User: A loop tyrosine in a bacterial DUF1801 domain-containing protein meets all three CDRs of this nanobody.

Target: MAMKKSVESVSDYISAAPAWARPILRELRRVIRTAAPKAKESISYQMPYYALDGRVAYFGAYQAHCSFHWISSEDKREFSNVLAKARVVGSTLQIPKGEKVPTTLIRRIVQAHVRRNLAKKKK

Starting nanobody: QVQLQESGGGLVQAGGSLRLSCVASGRTSSNSNRVWFRQAPGKERKFVAAIDSRGSMYAESVKGRFTISRDNAKNTVHLQMNSLKPEDTAVYYCHSYNGYTLLEYWGKGTQVTVSS

This is the structural model for those sequences.
């Protein structure tokens, strides 16, 4: 009898996700780790989380989409034109089942979070 | 199935305090994580504060004024709101996410109105 696996790592989270979500989640992980190589990866709020001198990113899967969390007011100002064309609901960028990850946008947002966190730390 | 119910909203003068509660009920709420969002009239719903087993997190606009806490025995999360400002006026929503079922849950919201 198979035992339920505890979700204590991003690897475990992705492995336990529905088959449709796994490639999206892997791509989100890859983009974030590449854009913020010093960020600490963990599970927080039962979803993948990244921190470096503050919050960098959350992402997770839902029933019919994956999400990148949390789009800040500063992100909406800096990336307004691109975010206007993306599926943004509140502070969440949604990637519906079957759609591609907007990797360039996510990379830029992650890099902006890292820069802003560093600027706050130095003040 | 999980039901979330917010309470503790109301009318308060600027500088005052309110304490919101979010009670989880229904099909066993085994997780302790909660997020508070708020939505001002004509605005998008925005993150306020979050708590899980590892700690708490706050939006910059409320940091130092709001405190999120939990009572796991009662499946309740609280949001202590101090030094309230008119811009804190909003409907406050409680949210929970289950990373195993991939389901999310929202409360009905509680109105907070801060008068000048």
């Amino acid at each position: 009898m198979a035992m339920k696996k505890s979700v204590e790592s991003v690897s475990d989270y992705i492995s336990a996700a529905p088959a449709w979500a796994r490639p999206i989640l892997r791509e989100l992980r890859r983009v974030i780790r590449t854009a913020a190589p010093k960020a600490k990866e963990s599970i927080s709020y039962q979803m993948p989380y990244y921190a470096l001198d503050g919050r960098v990113a959350y992402f997770g899967a839902y029933q019919a989409h994956c999400s990148f969390h949390w789009i800040s007011s500063e992100d909406k100002r800096e990336f307004s034109n691109v975010l206007a064309k993306a599926r943004v609901v509140g502070s969440t960028l949604q990637i519906p089942k079957g759609e591609k990850v907007p990797t360039t946008l996510i990379r830029r947002i992650v890099q902006a979070h890292v820069r802003r966190n560093l600027a706050k730390k130095k003040k | 199935q999980v039901q979330l119910q917010e309470s503790g909203g109301g009318l308060v003068q600027a500088g005052g305090s309110l304490r919101l509660s979010c009670v989880a009920s229904g099909r066993t709420s085994s997780n302790s994580n909660r997020v508070w969002f708020r939505q001002a009239p004509g605005k998008e719903r925005k993150f306020v504060a979050a708590i899980d087993s590892r700690g708490s997190m706050y939006a910059e606009s409320v940091k130092g004024r709001f405190t999120i806490s939990r009572d796991n025995a009662k499946n309740t999360v609280h949001l202590q709101m101090n030094s309230l400002k008119p811009e804190d006026t909003a409907v406050y929503y409680c949210h929970s996410y289950n990373g195993y079922t991939l389901l999310e849950y929202w409360g009905k919201g509680t109105q907070v109105t801060v008068s000048s």

How do they fit together?

Reply: That tyrosine is target Y45, flanked by binder N33, V35, D52, H95 and Y97. CDR3 also reaches target Y13, Q46 and A61 through Q63. Numbering is sequential along each chain, not by an antibody scheme. All structures and outcomes here are computed, and none is measured.

User: What does N33F in the binder's CDR1 do?

Reply: The mutant ranks far lower. F33 still lies against target Y45, but binder H95 loses packing and a backbone hydrogen bond there, and N31 leaves target Q46. The ring probably crowds its neighbors.

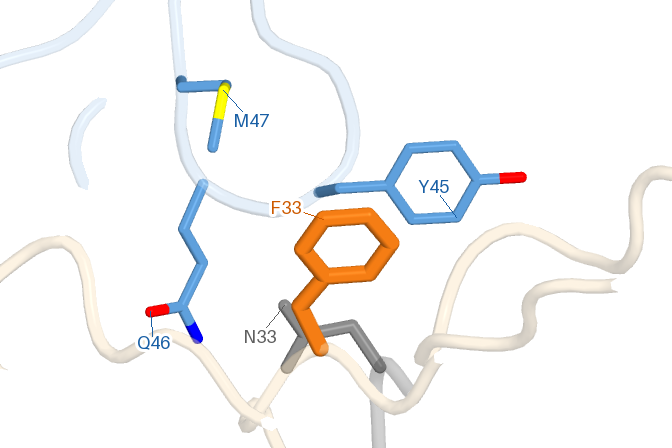
N33F by target Y45, Q46 and M47, with the old side chain gray, the new orange and target residues blue. Dashes in these pictures mark polar contacts in a single prediction; the text counts only contacts that most of the models share.

User: How about N31Y/H95I/L102T, across CDR1 and CDR3?

Reply: Predicted affinity decreases sharply, and no reliable pose emerges. Isoleucine cannot make histidine's side-chain hydrogen bond to target Y45, and threonine offers target P18 less nonpolar surface, but the substitutions' effects are inseparable.

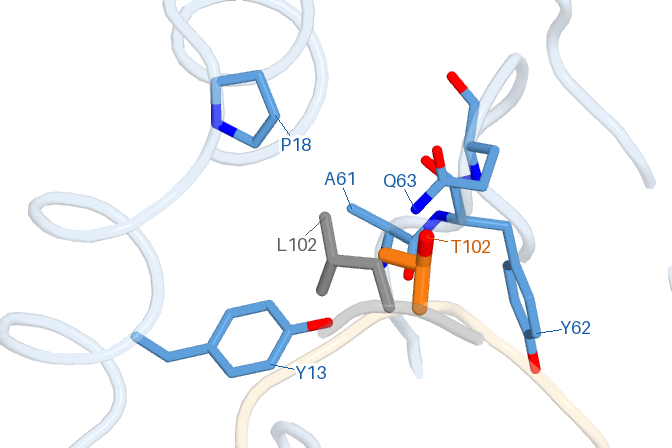
L102T laid onto the earlier pose, near target P18, A61 and Y62.

User: And V35Y/N98I/L103F, in the same loops?

Reply: Computed binding goes far down, with the pose uncertain. V35 and L103 touch target Y45 and Q63 in the parent sequence, while N98 grazes target Q46. Aromatic replacements may be too bulky.

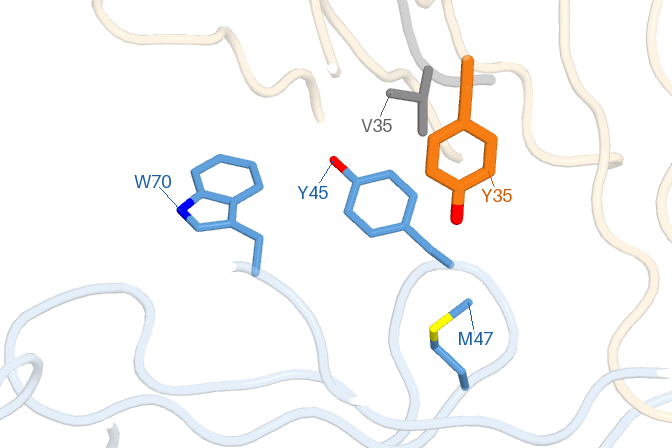
V35Y near target Y45, M47 and W70.

User: What about R34Y in CDR1?

Reply: It is predicted to weaken binding greatly. R34 only brushes target Y45, and Y34 makes no consistent contact. Binder N31 and H95 also lose interactions, suggesting an indirect effect on loop shape.

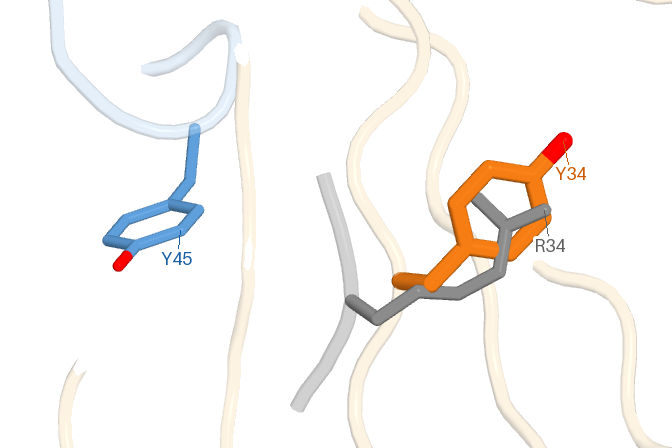
R34Y beside target Y45.

User: Y97F removes a CDR3 hydroxyl. What follows?

Reply: The mutant ranks much lower and has no dependable pose. Y97 sits among target Y45, Q46, M47 and Y62, hydrogen bonding to target Y13 and the A61 backbone. Phenylalanine keeps the ring, so the hydroxyl's bonds appear central.

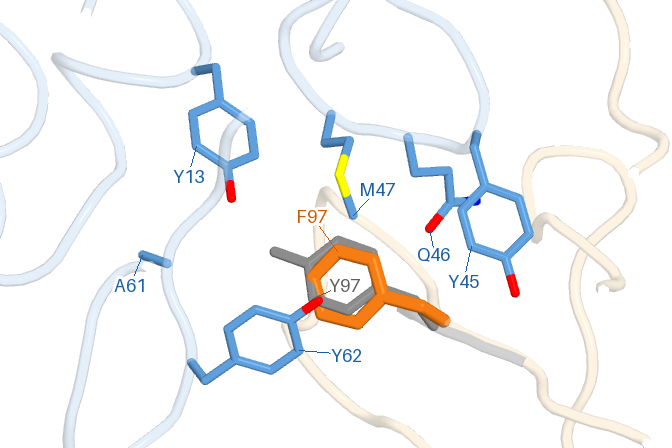
Y97F laid onto the earlier pose, among target Y13, Y45, A61 and Y62.

User: What does L102Y do in CDR3?

Reply: Predicted affinity increases. Leucine contacts target P18, A61 and Y62. Tyrosine gives up Y62 but adds target Y13, A16 and A17, hydrogen bonding to the Y13 and A17 backbones. A ring with a polar tip seems suited to this patch. This becomes the parent sequence.

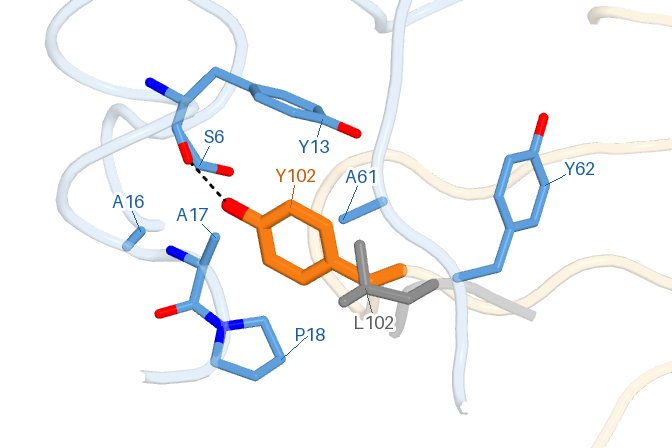
L102Y among target Y13, A16, A17 and P18.

User: And V35L/D52S/M57Q, spanning CDR1 and CDR2?

Reply: Computed binding goes down. L35 loses steady contact with target Y45, and S52 lacks aspartate's hydrogen bond to that residue's backbone. Q57 trades packing on target R55 and Y58 for a hydrogen bond to Y58. The looser hold on Y45 is a plausible cause.

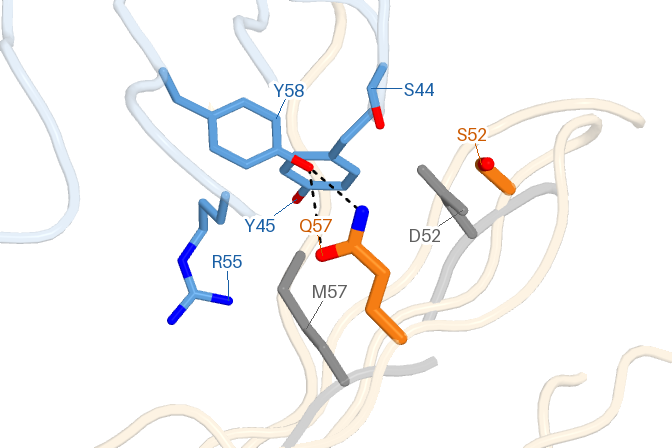
M57Q and D52S near target S44, Y45, R55 and Y58.

User: How does V35I/R54N/S96N, with one substitution per CDR, fare?

Reply: It ranks higher and becomes the parent sequence. I35 stays against target Y45, N54 loses arginine's hydrogen bond to the target I43 backbone, and position 96 still just grazes Y45. Isoleucine may fill space better, but the contacts don't explain the gain.

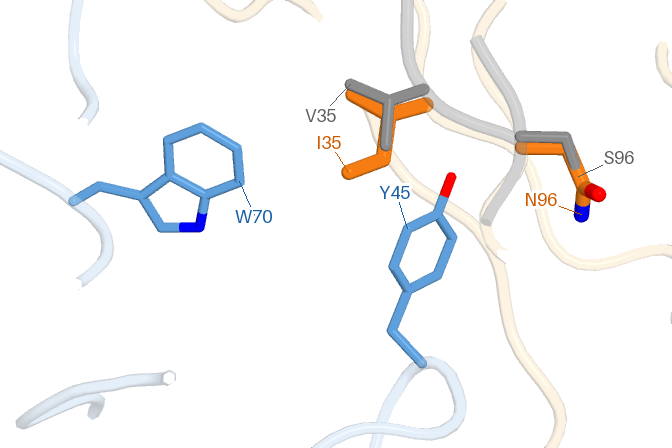
V35I and S96N near target Y45 and W70.

User: What about S53V in CDR2?

Reply: Predicted affinity is essentially unchanged. Neither side chain consistently touches the target, and the parent sequence stays.

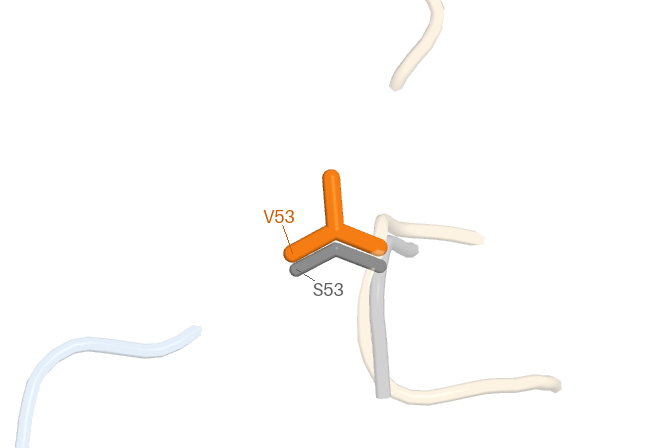
S53V, with no target residue close enough to draw.

User: And I35Y/Y100R/E104D, in CDR1 and CDR3?

Reply: The combination is computed to be unfavorable. Y35 hardly touches target Y45, and binder H95 loses its backbone hydrogen bond there. R100 moves from target V7 and Q46 to K4 through S6, where positive charge may be unwelcome beside lysines. D104 keeps contact with target Y62.

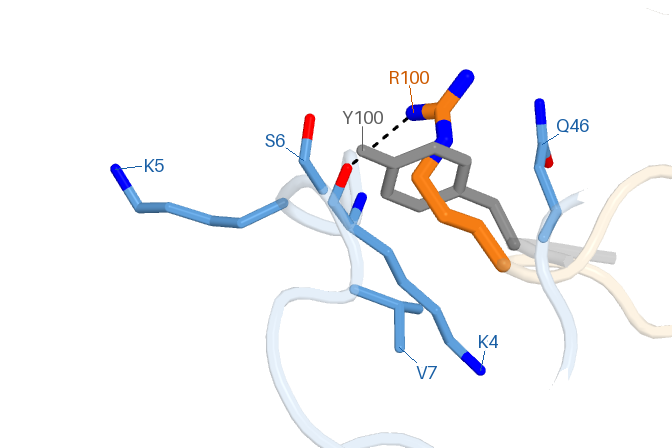
Y100R near target K4, K5, S6, V7 and Q46.

User: What happens with I35V/Y102L/L103Q?

Reply: This is predicted to weaken binding. V35 still meets target Y45, but L102 gives up the hydrogen bonds to target Y13 and A17, and Q103 only skims target Q63. Undoing L102Y likely contributes, given its effect alone.

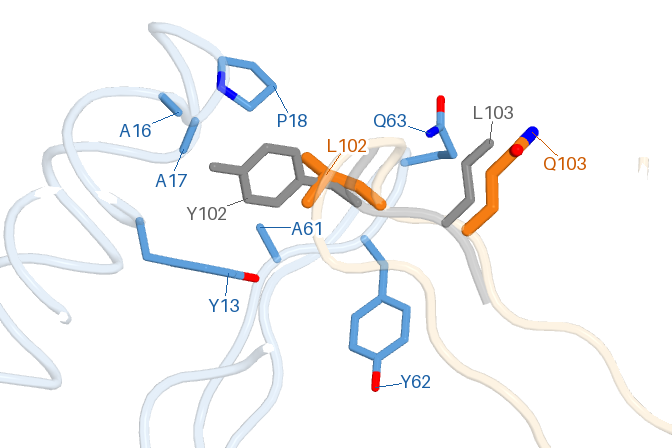
Y102L and L103Q near target Y13, A17, P18 and Q63.

User: How about G99R/Y100L/Y102P, all in CDR3?

Reply: Computed binding goes down steeply, with no trustworthy pose. G99's backbone hydrogen bonds to target S6 and Q46 in the parent sequence, perhaps leaving little room for arginine. Both tyrosine rings also go, and proline restricts the loop.

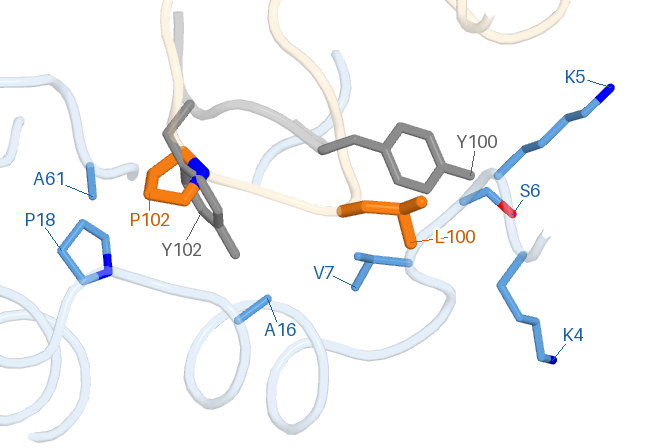
Y102P and Y100L near target V7, A16, P18 and A61.

User: What does L103I do by itself?

Reply: It ranks about level, so the parent sequence stays. Isoleucine touches target Q63 more lightly than leucine, apparently at little cost.

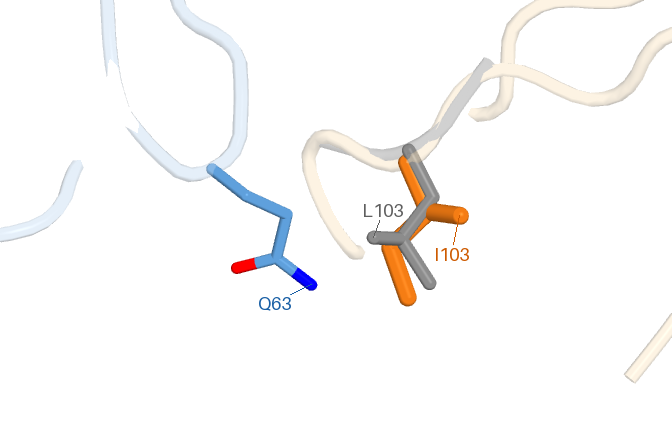
L103I beside target Q63.

User: And Y97S/G99H/T101I in CDR3?

Reply: Predicted affinity decreases greatly, and the pose is unresolved. T101 has no stable target contact to lose. Likelier causes are serine's short reach toward target Y13 and histidine's bulk near target Q46.

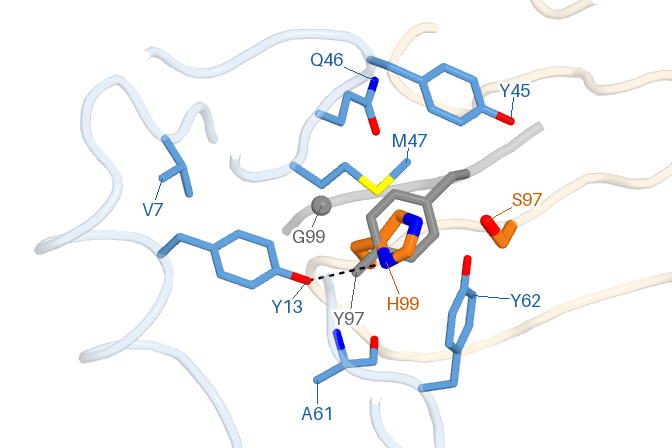
G99H and Y97S near target Y13, Y45, Q46 and Y62.

User: What about D52S/N96M/G99Y, in CDR2 and CDR3?

Reply: The mutant ranks far lower, without a credible pose. It replaces the aspartate that hydrogen bonds to target S44 and Y45, alters a marginal contact at 96, and puts a ring in glycine's place. No single substitution can be blamed.

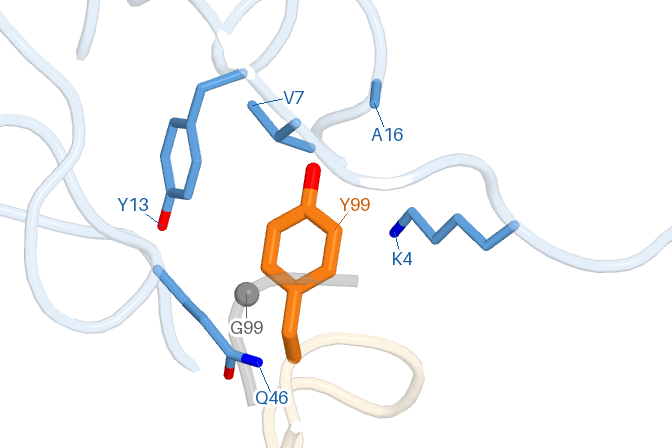
G99Y near target V7, Y13 and Q46.

User: How does N33L/N96S/Y97R, across CDR1 and CDR3, compare?

Reply: It is computed to be strongly unfavorable, and its placement is uncertain. N33 and N96 both border target Y45. Arginine probably cannot reproduce Y97's combination of ring packing and hydroxyl bonds.

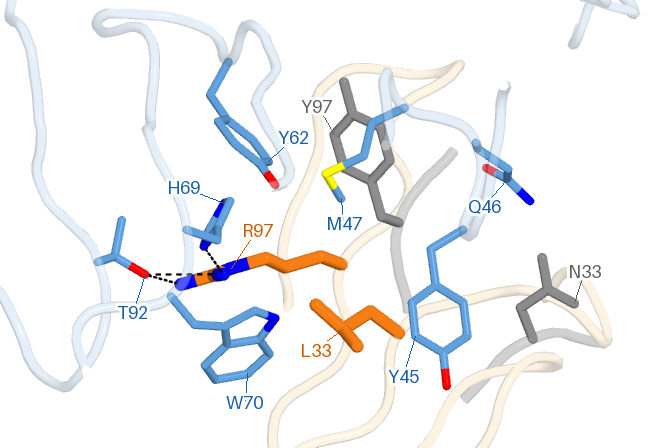
Y97R and N33L near target Y45, Q46, M47 and Y62.

User: And A50L/S53V/L103I, in CDR2 and CDR3?

Reply: This is predicted to strengthen binding, and it is carried forward. Alanine makes no steady contact, whereas L50 reaches target Y45 and Y58. V53 stays clear of the target, and I103 meets target Q63. Since S53V and L103I each change little alone, leucine's nonpolar packing against the two rings is the likely source.

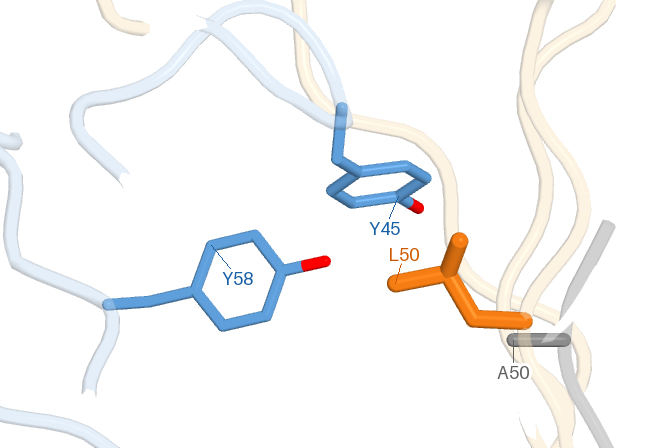
A50L beside target Y45 and Y58.

User: Which design ranks highest overall?

Reply: That one, V35I/A50L/S53V/R54N/S96N/L102Y/L103I relative to the start. It ranks far higher than the starting nanobody, with a confidently modelled interface.

Final nanobody: QVQLQESGGGLVQAGGSLRLSCVASGRTSSNSNRIWFRQAPGKERKFVALIDVNGSMYAESVKGRFTISRDNAKNTVHLQMNSLKPEDTAVYYCHNYNGYTYIEYWGKGTQVTVSS

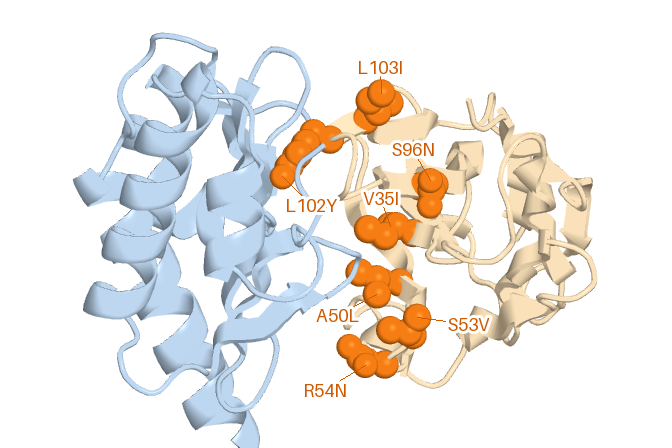
The final complex, with the target pale blue, the binder pale orange and side chains differing from the start as orange spheres.

User: What does this target want from a binder?

Reply: The predictions favor enclosing target Y45 with nonpolar I35 and L50 and hydrogen-bonding D52 and H95, though support for each comes from combined substitutions. In CDR3 they favor tyrosines at 97 and 102, whose rings pack while their hydroxyls appear to anchor around target Y13, and glycine at 99 beside target S6 and Q46. Framework contacts persist too, with binder F47 on target W70 and binder E44 paired with target K76.

Binder positions 53 and 103 tolerate the aliphatic swaps tried. The predictions argue against F33, Y34 and losing the hydroxyl at 97. Less directly, they disfavor tyrosine at 35 and large side chains at 99.